A nanobody against a Brevibacillus chemotaxis protein

The surface that this nanobody covers on its target, a chemotaxis protein from Brevibacillus, is made of helices and loops that present hydrophobic side chains, charged groups and exposed backbone. All structures and binding outcomes here come from computer prediction, not from measurement.

Target sequence: MNPIYFAYAQAVAKIGGAIRETANKYGEISSCKPETIDDIRAMKEGYQQLLKEFKSQKAELNSITAPGIVENEHAQLVNIFSEYIQATQSLINSLDIDNLKADTTMFEGGLEKQRLASAKIVAITKVMAEKLSK

Starting nanobody: QVQLVESGGGLVQAGGTLKLSCAASGSISSLSAMAWYRQAPGKQRELVASIDSRGSTNYADSVKGRFTISKDNAENTLYLRMNSLKPEDTAVYYCKALEFRRGSPYDYWGQGTQVTVSS

Folding the sequences together gives this model.
């Protein structure tokens, strides 16, 4: 493999690993059933912290200079991850703790958009890996 | 799914007392929170009082010291005892529950009961 392609692939994979760890923390938060109003507030605050991590990871991903062979795919990857972040923001916004309200449709719509963006990330990174191996 | 049905509304003179009930179709002990809201004509629906699964309560400033929220887990019923009623308390009162199921939040609302306070 071209050394420049290998270094790029390693940089992207490292960020992808950090994103996966952040997404695992989401699963930990959502697996607990909140019993009190304070539990619900802590859940929302936890999601807000994970959103900050995702935004930092997007900035890191966007700072990587992609080889020309995958320049378009790298731009698409950044845009798809932006879609994931927007879906996460919608999920957070669906929780109005001060008024004890929740928008189930908005929350689950955010979850579905996260799933769709995740599938697109898998697909585009597979295309990138094929191009870099040649 | 939880269904909520309010009762106990009616017409009362200023200074009077009224007790609202909200019967749930299932167990309320597993709900993360329950609350009473009200909506006066031409106004937005506002939170009046809330109670969580551990019994911690919160009240709107306009009703503190006059209203008491409580629940009876054995009877699956939420209550609002309203003392020293004022004409500005006139509204449709709604029972509400918040439940998290498999990580997703669900709101349940009753149909409402009218409270009218005459001057």
């Amino acid at each position: 493999m071209n050394p420049i392609y290998f270094a790029y692939a390693q940089a992207v994979a490292k960020i992808g690993g950090a994103i996966r760890e952040t997404a695992n923390k989401y699963g930990e938060i959502s697996s607990c059933k909140p019993e009190t109003i304070d539990d619900i507030r802590a859940m929302k605050e936890g999601y807000q912290q994970l959103l900050k991590e995702f935004k930092s990871q997007k900035a890191e991903l966007n700072s990587i200079t992609a080889p020309g062979i995958v320049e378009n795919e790298h731009a698409q990857l950044v845009n798809i991850f932006s879609e994931y972040i927007q879906a996460t923001q919608s999920l957070i916004n669906s929780l109005d703790i001060d008024n004890l309200k929740a928008d189930t449709t908005m929350f689950e719509g955010g979850l579905e958009k996260q799933r769709l963006a995740s599938a697109k990330i898998v697909a585009i990174t597979k295309v990138m890996a094929e191009k870099l191996s040649k | 799914q939880v269904q909520l049905v309010e009762s106990g509304g009616g017409l009362v003179q200023a200074g009077g007392t009224l007790k609202l009930s909200c019967a749930a179709s299932g167990s309320i002990s597993s709900l993360s929170a329950m609350a009473w809201y009200r909506q006066a004509p031409g106004k937005q629906r506002e939170l009046v009082a809330s109670i969580d699964s551990r019994g911690s309560t919160n009240y709107a400033d306009s009703v503190k010291g006059r209203f008491t929220i409580s629940k009876d887990n054995a009877e699956n019923t939420l209550y609002l005892r309203m003392n020293s009623l004022k004409p500005e308390d006139t509204a449709v009162y709604y029972c509400k529950a918040l439940e998290f199921r498999r990580g997703s939040p669900y709101d349940y609302w009753g149909q409402g009961t009218q409270v009218t306070v005459s001057s």

Numbering runs sequentially along each chain, not by an antibody scheme. Each mutant is built from and compared with the baseline, the best design so far.

1. Problem: Do Phe100 to Ser, Gly103 to Lys and Tyr106 to Arg make this binder stickier to the target? Solution: No, it is predicted to be far less sticky. All three lie in the CDR3 binding loop. Phe100 rests against target Pro34, Ile40 and Met43, Tyr106 hydrogen-bonds to target Glu108, and Gly103 makes little contact. The mutant cannot be placed reliably on the target, perhaps because two aromatic rings are lost.

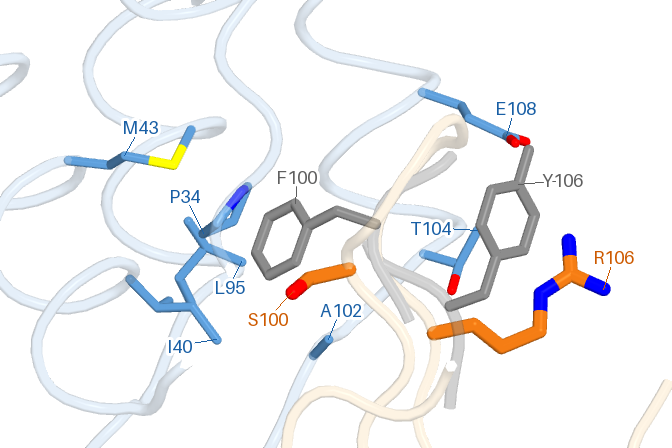
Phe100 to Ser and Tyr106 to Arg, with old side chains in gray, new ones in orange and target residues, including Pro34, Met43 and Glu108, in blue. These views use one predicted model apiece and draw its polar contacts as dashes; the discussion ignores those that don't recur across predictions.

2. Problem: Are Arg54 to Asn, Pro105 to Ser and Asp107 to Arg likely to strengthen binding? Solution: No, they are predicted to weaken it. In the baseline, Arg54 of CDR2 forms a salt bridge with target Glu35. In CDR3, Pro105 meets target Leu95, Ala102 and Phe107, and Asp107 lies against target Lys101. The mutant's position is uncertain, but it gives up a charge pair and may bring two positive charges together.

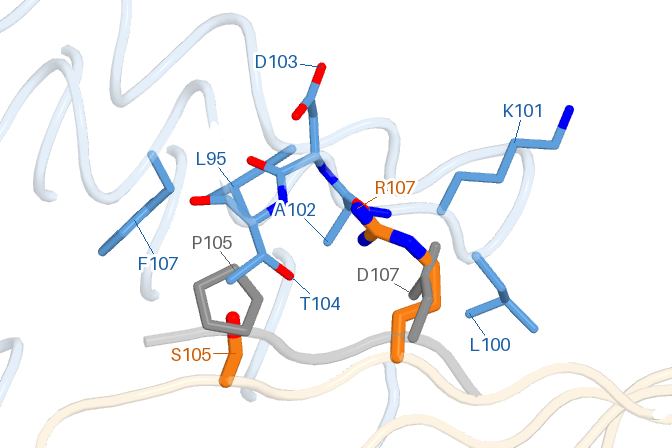
Asp107 to Arg and Pro105 to Ser, overlaid on the baseline pose near target Leu95, Lys101 and Phe107.

3. Problem: What verdict would you give Ser32 to Arg and Asp107 to Trp? Solution: Unfavourable; predicted binding falls sharply. Ser32 of CDR1 hydrogen-bonds to the backbone of target Pro34, and Asp107 to that of target Ala102. No dependable complex emerges. These short polar residues sit close to the target's main chain, where arginine and tryptophan may not fit.

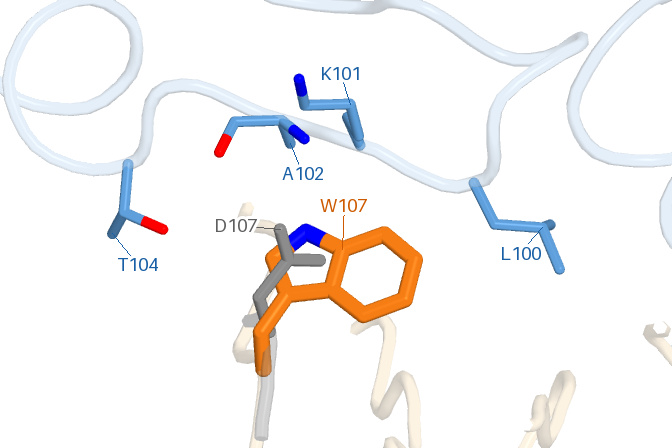
Asp107 to Trp beside target Leu100, Lys101, Ala102 and Thr104.

4. Problem: Verdict on Ser32 to Pro and Gly103 to Gln? Solution: Neutral in the prediction, so the baseline stays. Pro32 trades serine's hydrogen bond for packing against target Glu35, Thr36 and Ile40, while Gln103 reaches target Ser30. Hydrophobic contacts appear elsewhere, but the binder's own Ser30 loses its backbone hydrogen bond to target Lys33. Gains and losses may cancel.

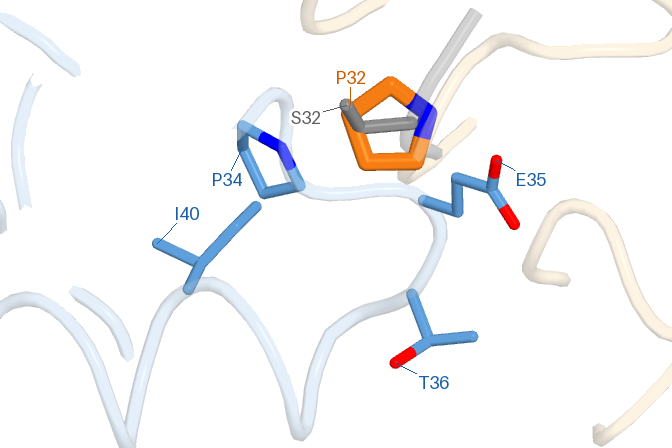
Ser32 to Pro beside target Pro34, Glu35, Thr36 and Ile40.

5. Problem: Do Ser32 to Asn and Gly103 to Gln bring about stronger binding than the baseline's? Solution: Yes, stronger binding is predicted, and this mutant becomes the baseline. Asn32 keeps the hydrogen bond to target Pro34, adds one to the backbone of target Glu35 and touches target Ile40. Gln103 bonds to the backbone of target Ser30, although binder Ser30, Ser53 and Ser104 give up contacts. Since the previous mutant also carries Gln103, the advantage over it points to Asn32, whose amide can donate hydrogen bonds as proline cannot.

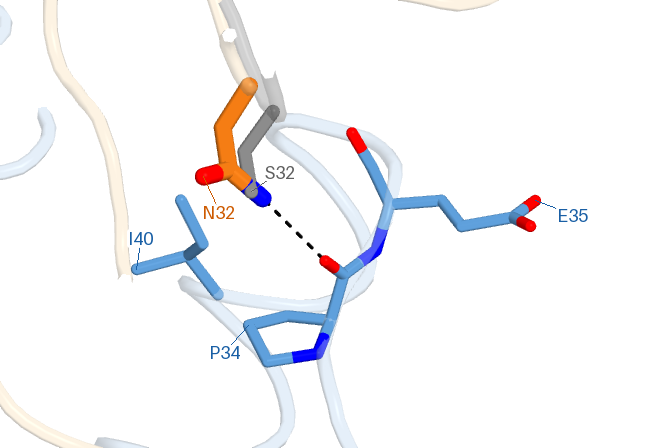
Ser32 to Asn beside target Pro34, Glu35 and Ile40.

6. Problem: Do Phe100 to Tyr, Ser104 to Val and Pro105 to Phe weaken binding? Solution: No, they strengthen predicted binding, and all three join the baseline. Tyr100 stays against target Pro34 and Met43, leaves target Ile40 and gains a hydrogen bond to the backbone of target Ser30. Phe105 retains target Leu95 and Phe107 while extending to target Ile40 and Met43. Val104 still touches target Glu108, without serine's hydrogen bond. Fuller coverage of the hydrophobic patch is a plausible cause, though no change is tested alone.

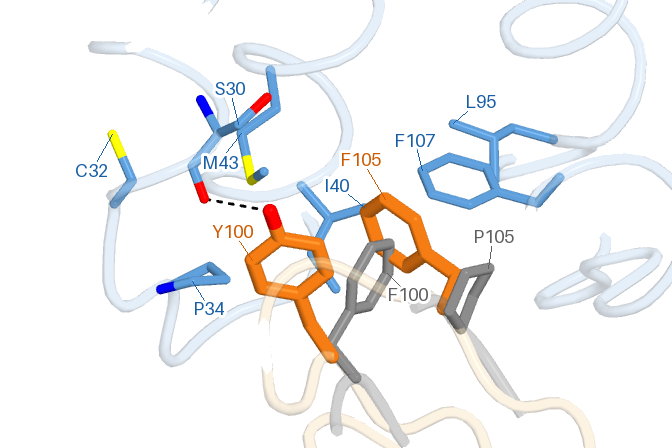
Pro105 to Phe and Phe100 to Tyr among target Ser30, Pro34, Ile40, Met43, Leu95 and Phe107.

7. Problem: Do Ser53 to Phe, Arg102 to Gly and Phe105 to Gly make the binder stickier? Solution: No, it is modelled as much less sticky. Ser53 of CDR2 hydrogen-bonds to the backbone of target Glu35, Phe105 covers the hydrophobic patch, and Arg102 has no lasting contact. The mutant finds no convincing placement. It lacks both the serine hydroxyl and the ring on the patch, and the glycines may loosen CDR3.

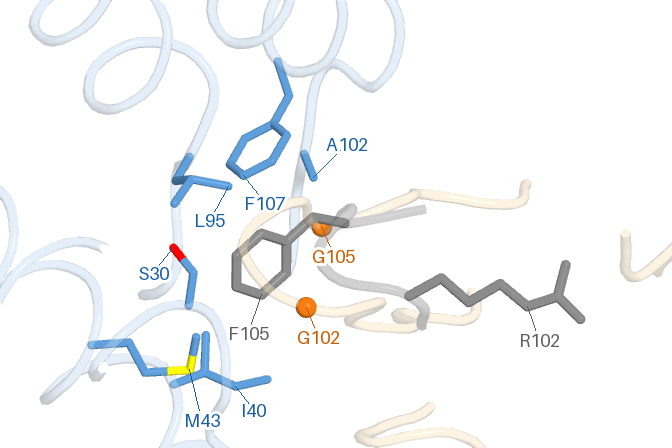
Phe105 to Gly and Arg102 to Gly, overlaid on the baseline pose near target Ile40, Met43, Leu95 and Phe107.

8. Problem: Are Asp52 to Met, Leu98 to Trp and Gln103 to Ser likely to strengthen binding? Solution: No, they are expected to weaken it greatly. Asp52 of CDR2 contacts target Thr36, and Gln103 contacts target Ser30. Leu98 of CDR3 only grazes target Ile40 and the target loop from Leu100 to Ala102. Tryptophan might crowd that space, but without a trustworthy structure this is conjecture.

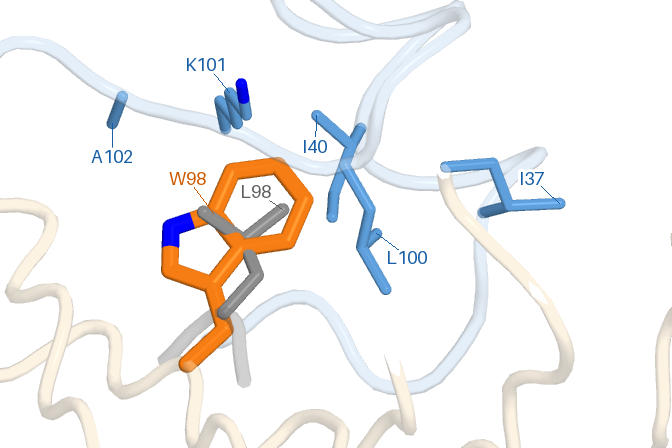
Leu98 to Trp near target Ile37, Ile40, Leu100, Lys101 and Ala102.

9. Problem: What verdict would you give Arg54 to Tyr, Lys96 to Gln and Leu98 to Tyr? Solution: Unfavourable; computed binding drops steeply. Tyr54 replaces the salt bridge to target Glu35 with a hydrogen bond, and Gln96 in CDR3 preserves lysine's bond to the backbone of target Leu100. Tyr98 presses on the residues that leucine only grazes, while binder Asp107 loses touch with target Lys101. Losing two positive charges, or crowding by Tyr98, may outweigh the added packing.

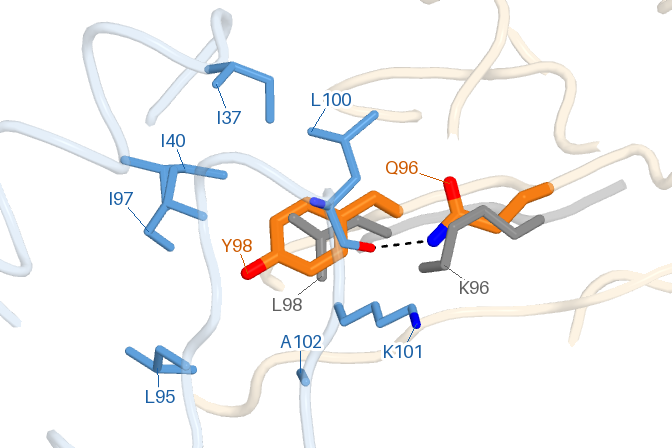
Leu98 to Tyr and Lys96 to Gln near target Ile40, Leu100, Lys101 and Ala102.

10. Problem: Verdict on Asn32 to Gly and Asp107 to Phe? Solution: Strongly detrimental to predicted binding. Glycine removes the side chain that reaches target Pro34 and Ile40, and phenylalanine puts a bulky ring where an acid lies against target Lys101 and Ala102. Either could be responsible, and the mutant's binding position is unresolved.

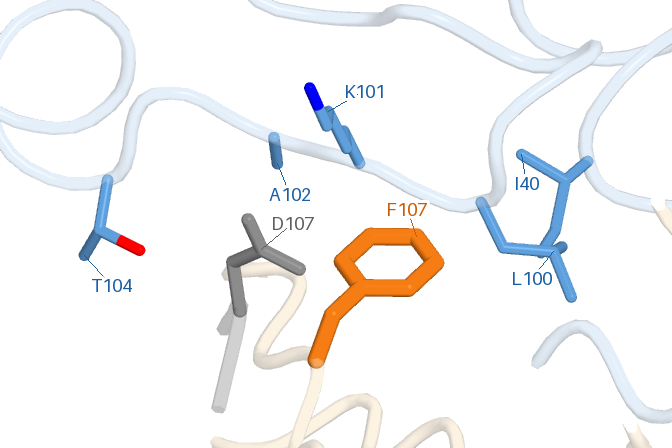
Asp107 to Phe near target Lys101, Ala102 and Thr104.

11. Problem: Do Leu98 to Ile and Tyr100 to Val give stronger binding than the baseline's? Solution: No, modelled binding weakens greatly. Isoleucine is a modest change at a lightly contacting position. Valine cannot make tyrosine's side-chain hydrogen bonds and is probably too short to span target Pro34 and Met43. That makes it the likelier culprit, though no reliable structure is available to check.

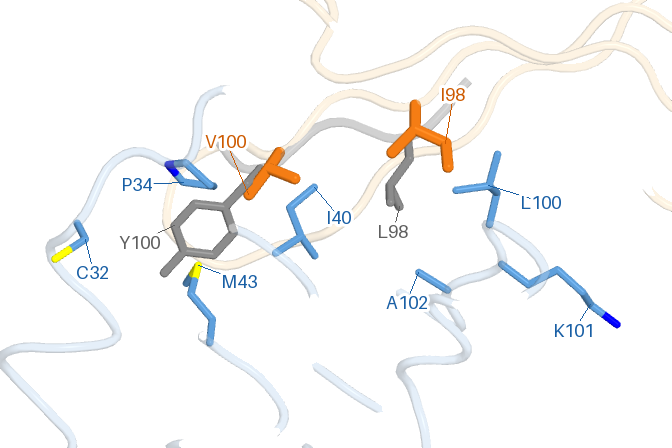
Tyr100 to Val and Leu98 to Ile near target Pro34, Ile40, Met43 and Leu100.

12. Problem: Do Asp52 to Ser, Ser53 to Asn and Tyr100 to Arg weaken binding? Solution: Yes, a large loss is predicted. Arg100 keeps tyrosine's partners and adds a hydrogen bond to the backbone of target Cys32. However, Ser52 loses the contact with target Thr36, Asn53 loses the bond to target Glu35, and binder Phe105 slips off target Met43. The new bond apparently cannot offset a looser fit elsewhere.

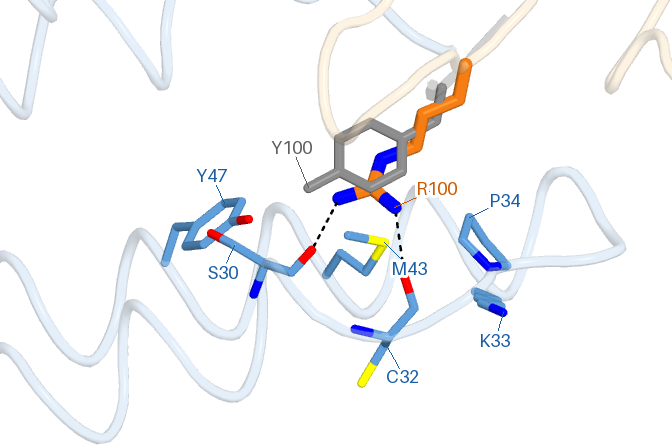
Tyr100 to Arg beside target Ser30, Cys32, Pro34 and Met43.

13. Problem: Do Leu98 to Asn and Asp107 to Leu make the binder stickier? Solution: No, it is computed to be far less sticky. Asparagine brings a polar group near hydrophobic target Ile40 and Leu100, while leucine removes the negative charge beside target Lys101. Both may suit their surroundings poorly, although the mutant's contacts cannot be established.

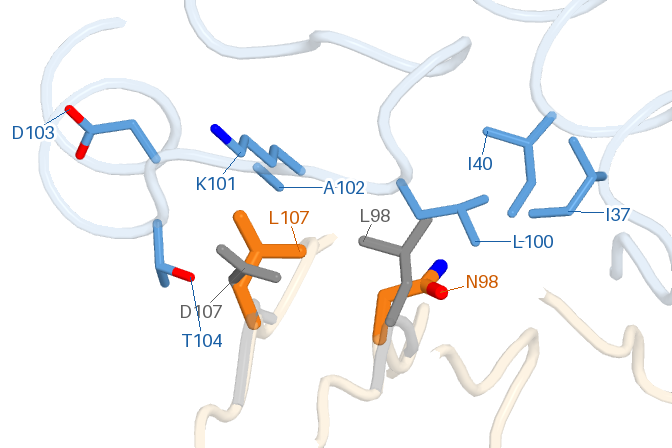
Asp107 to Leu and Leu98 to Asn, overlaid on the baseline pose near target Ile40, Leu100 and Lys101.

14. Problem: Are Ser53 to Phe and Phe105 to Gly likely to strengthen binding? Solution: No, much weaker binding is predicted. This is mutant 7 with Arg102 retained, and again no clear binding position emerges. The pair is therefore enough to do the damage, presumably by losing the bond to target Glu35, the cover over the hydrophobic patch, or both.

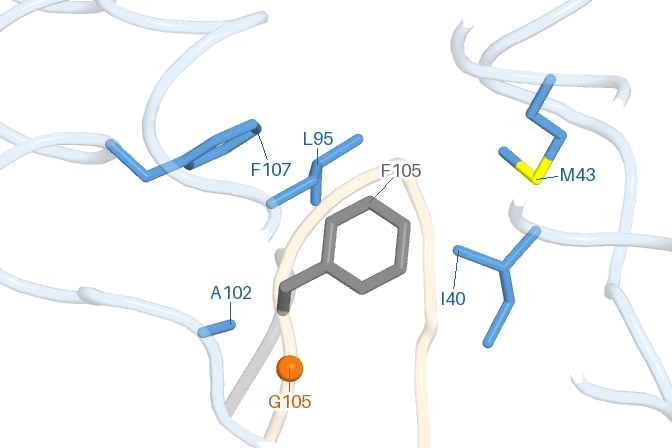
Phe105 to Gly beside target Ile40, Met43, Leu95, Ala102 and Phe107.

15. Problem: What verdict would you give Asp52 to Trp, Ser53 to Asp and Asp107 to Glu? Solution: Unfavourable; predicted binding goes far down. Trp52 spreads beyond target Thr36 to target Glu35, Ile37, Ile40 and Leu100, but binder Asn32, Ala33 and Arg54 lose packing in that same area, suggesting displacement. Asp53 loses serine's hydrogen bond and may be repelled by target Glu35. Glu107 remains against target Lys101 and Ala102.

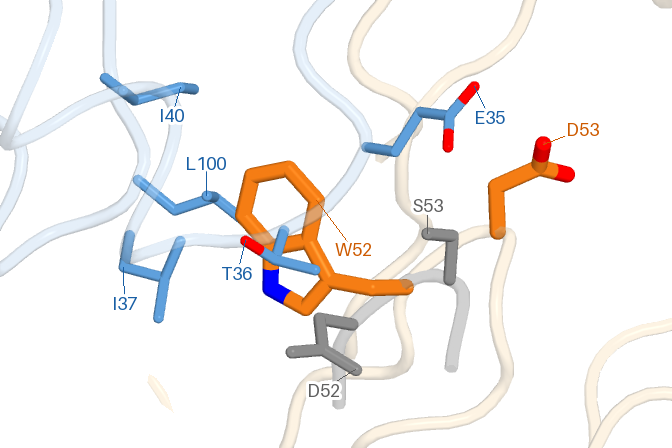
Asp52 to Trp and Ser53 to Asp near target Glu35, Thr36, Ile37, Ile40 and Leu100.

The best design overall is mutant 6, carrying Ser32 to Asn, Phe100 to Tyr, Gly103 to Gln, Ser104 to Val and Pro105 to Phe. It is predicted to bind far better than the starting nanobody, with moderate confidence in the modelled interface.

Final sequence: QVQLVESGGGLVQAGGTLKLSCAASGSISSLNAMAWYRQAPGKQRELVASIDSRGSTNYADSVKGRFTISKDNAENTLYLRMNSLKPEDTAVYYCKALEYRRQVFYDYWGQGTQVTVSS

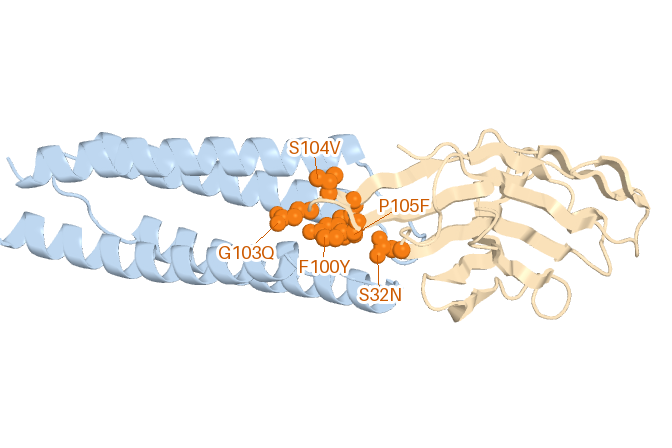
The whole final complex, with the target in pale blue, the binder in pale orange and side chains that differ from the start as orange spheres.

Against this target, the predictions favor aromatic side chains at binder positions 100 and 105, covering target Pro34, Ile40, Met43, Leu95 and Phe107. Along target Pro34 to Thr36, they favor the binder's compact polar Asn32, Asp52 and Ser53, with Arg54 supplying a positive charge for target Glu35. Binder Tyr37, Lys96 and Asp107 hold the target loop from Asn99 to Ala102.

The predictions discourage removing the rings at binder positions 100 and 105, adding bulk at 52, 53 or 98, and replacing Asp107, although each of these warnings rests on changes made in combination. Extra contacts from a larger side chain are no assurance of better predicted binding, especially when neighbouring residues lose theirs.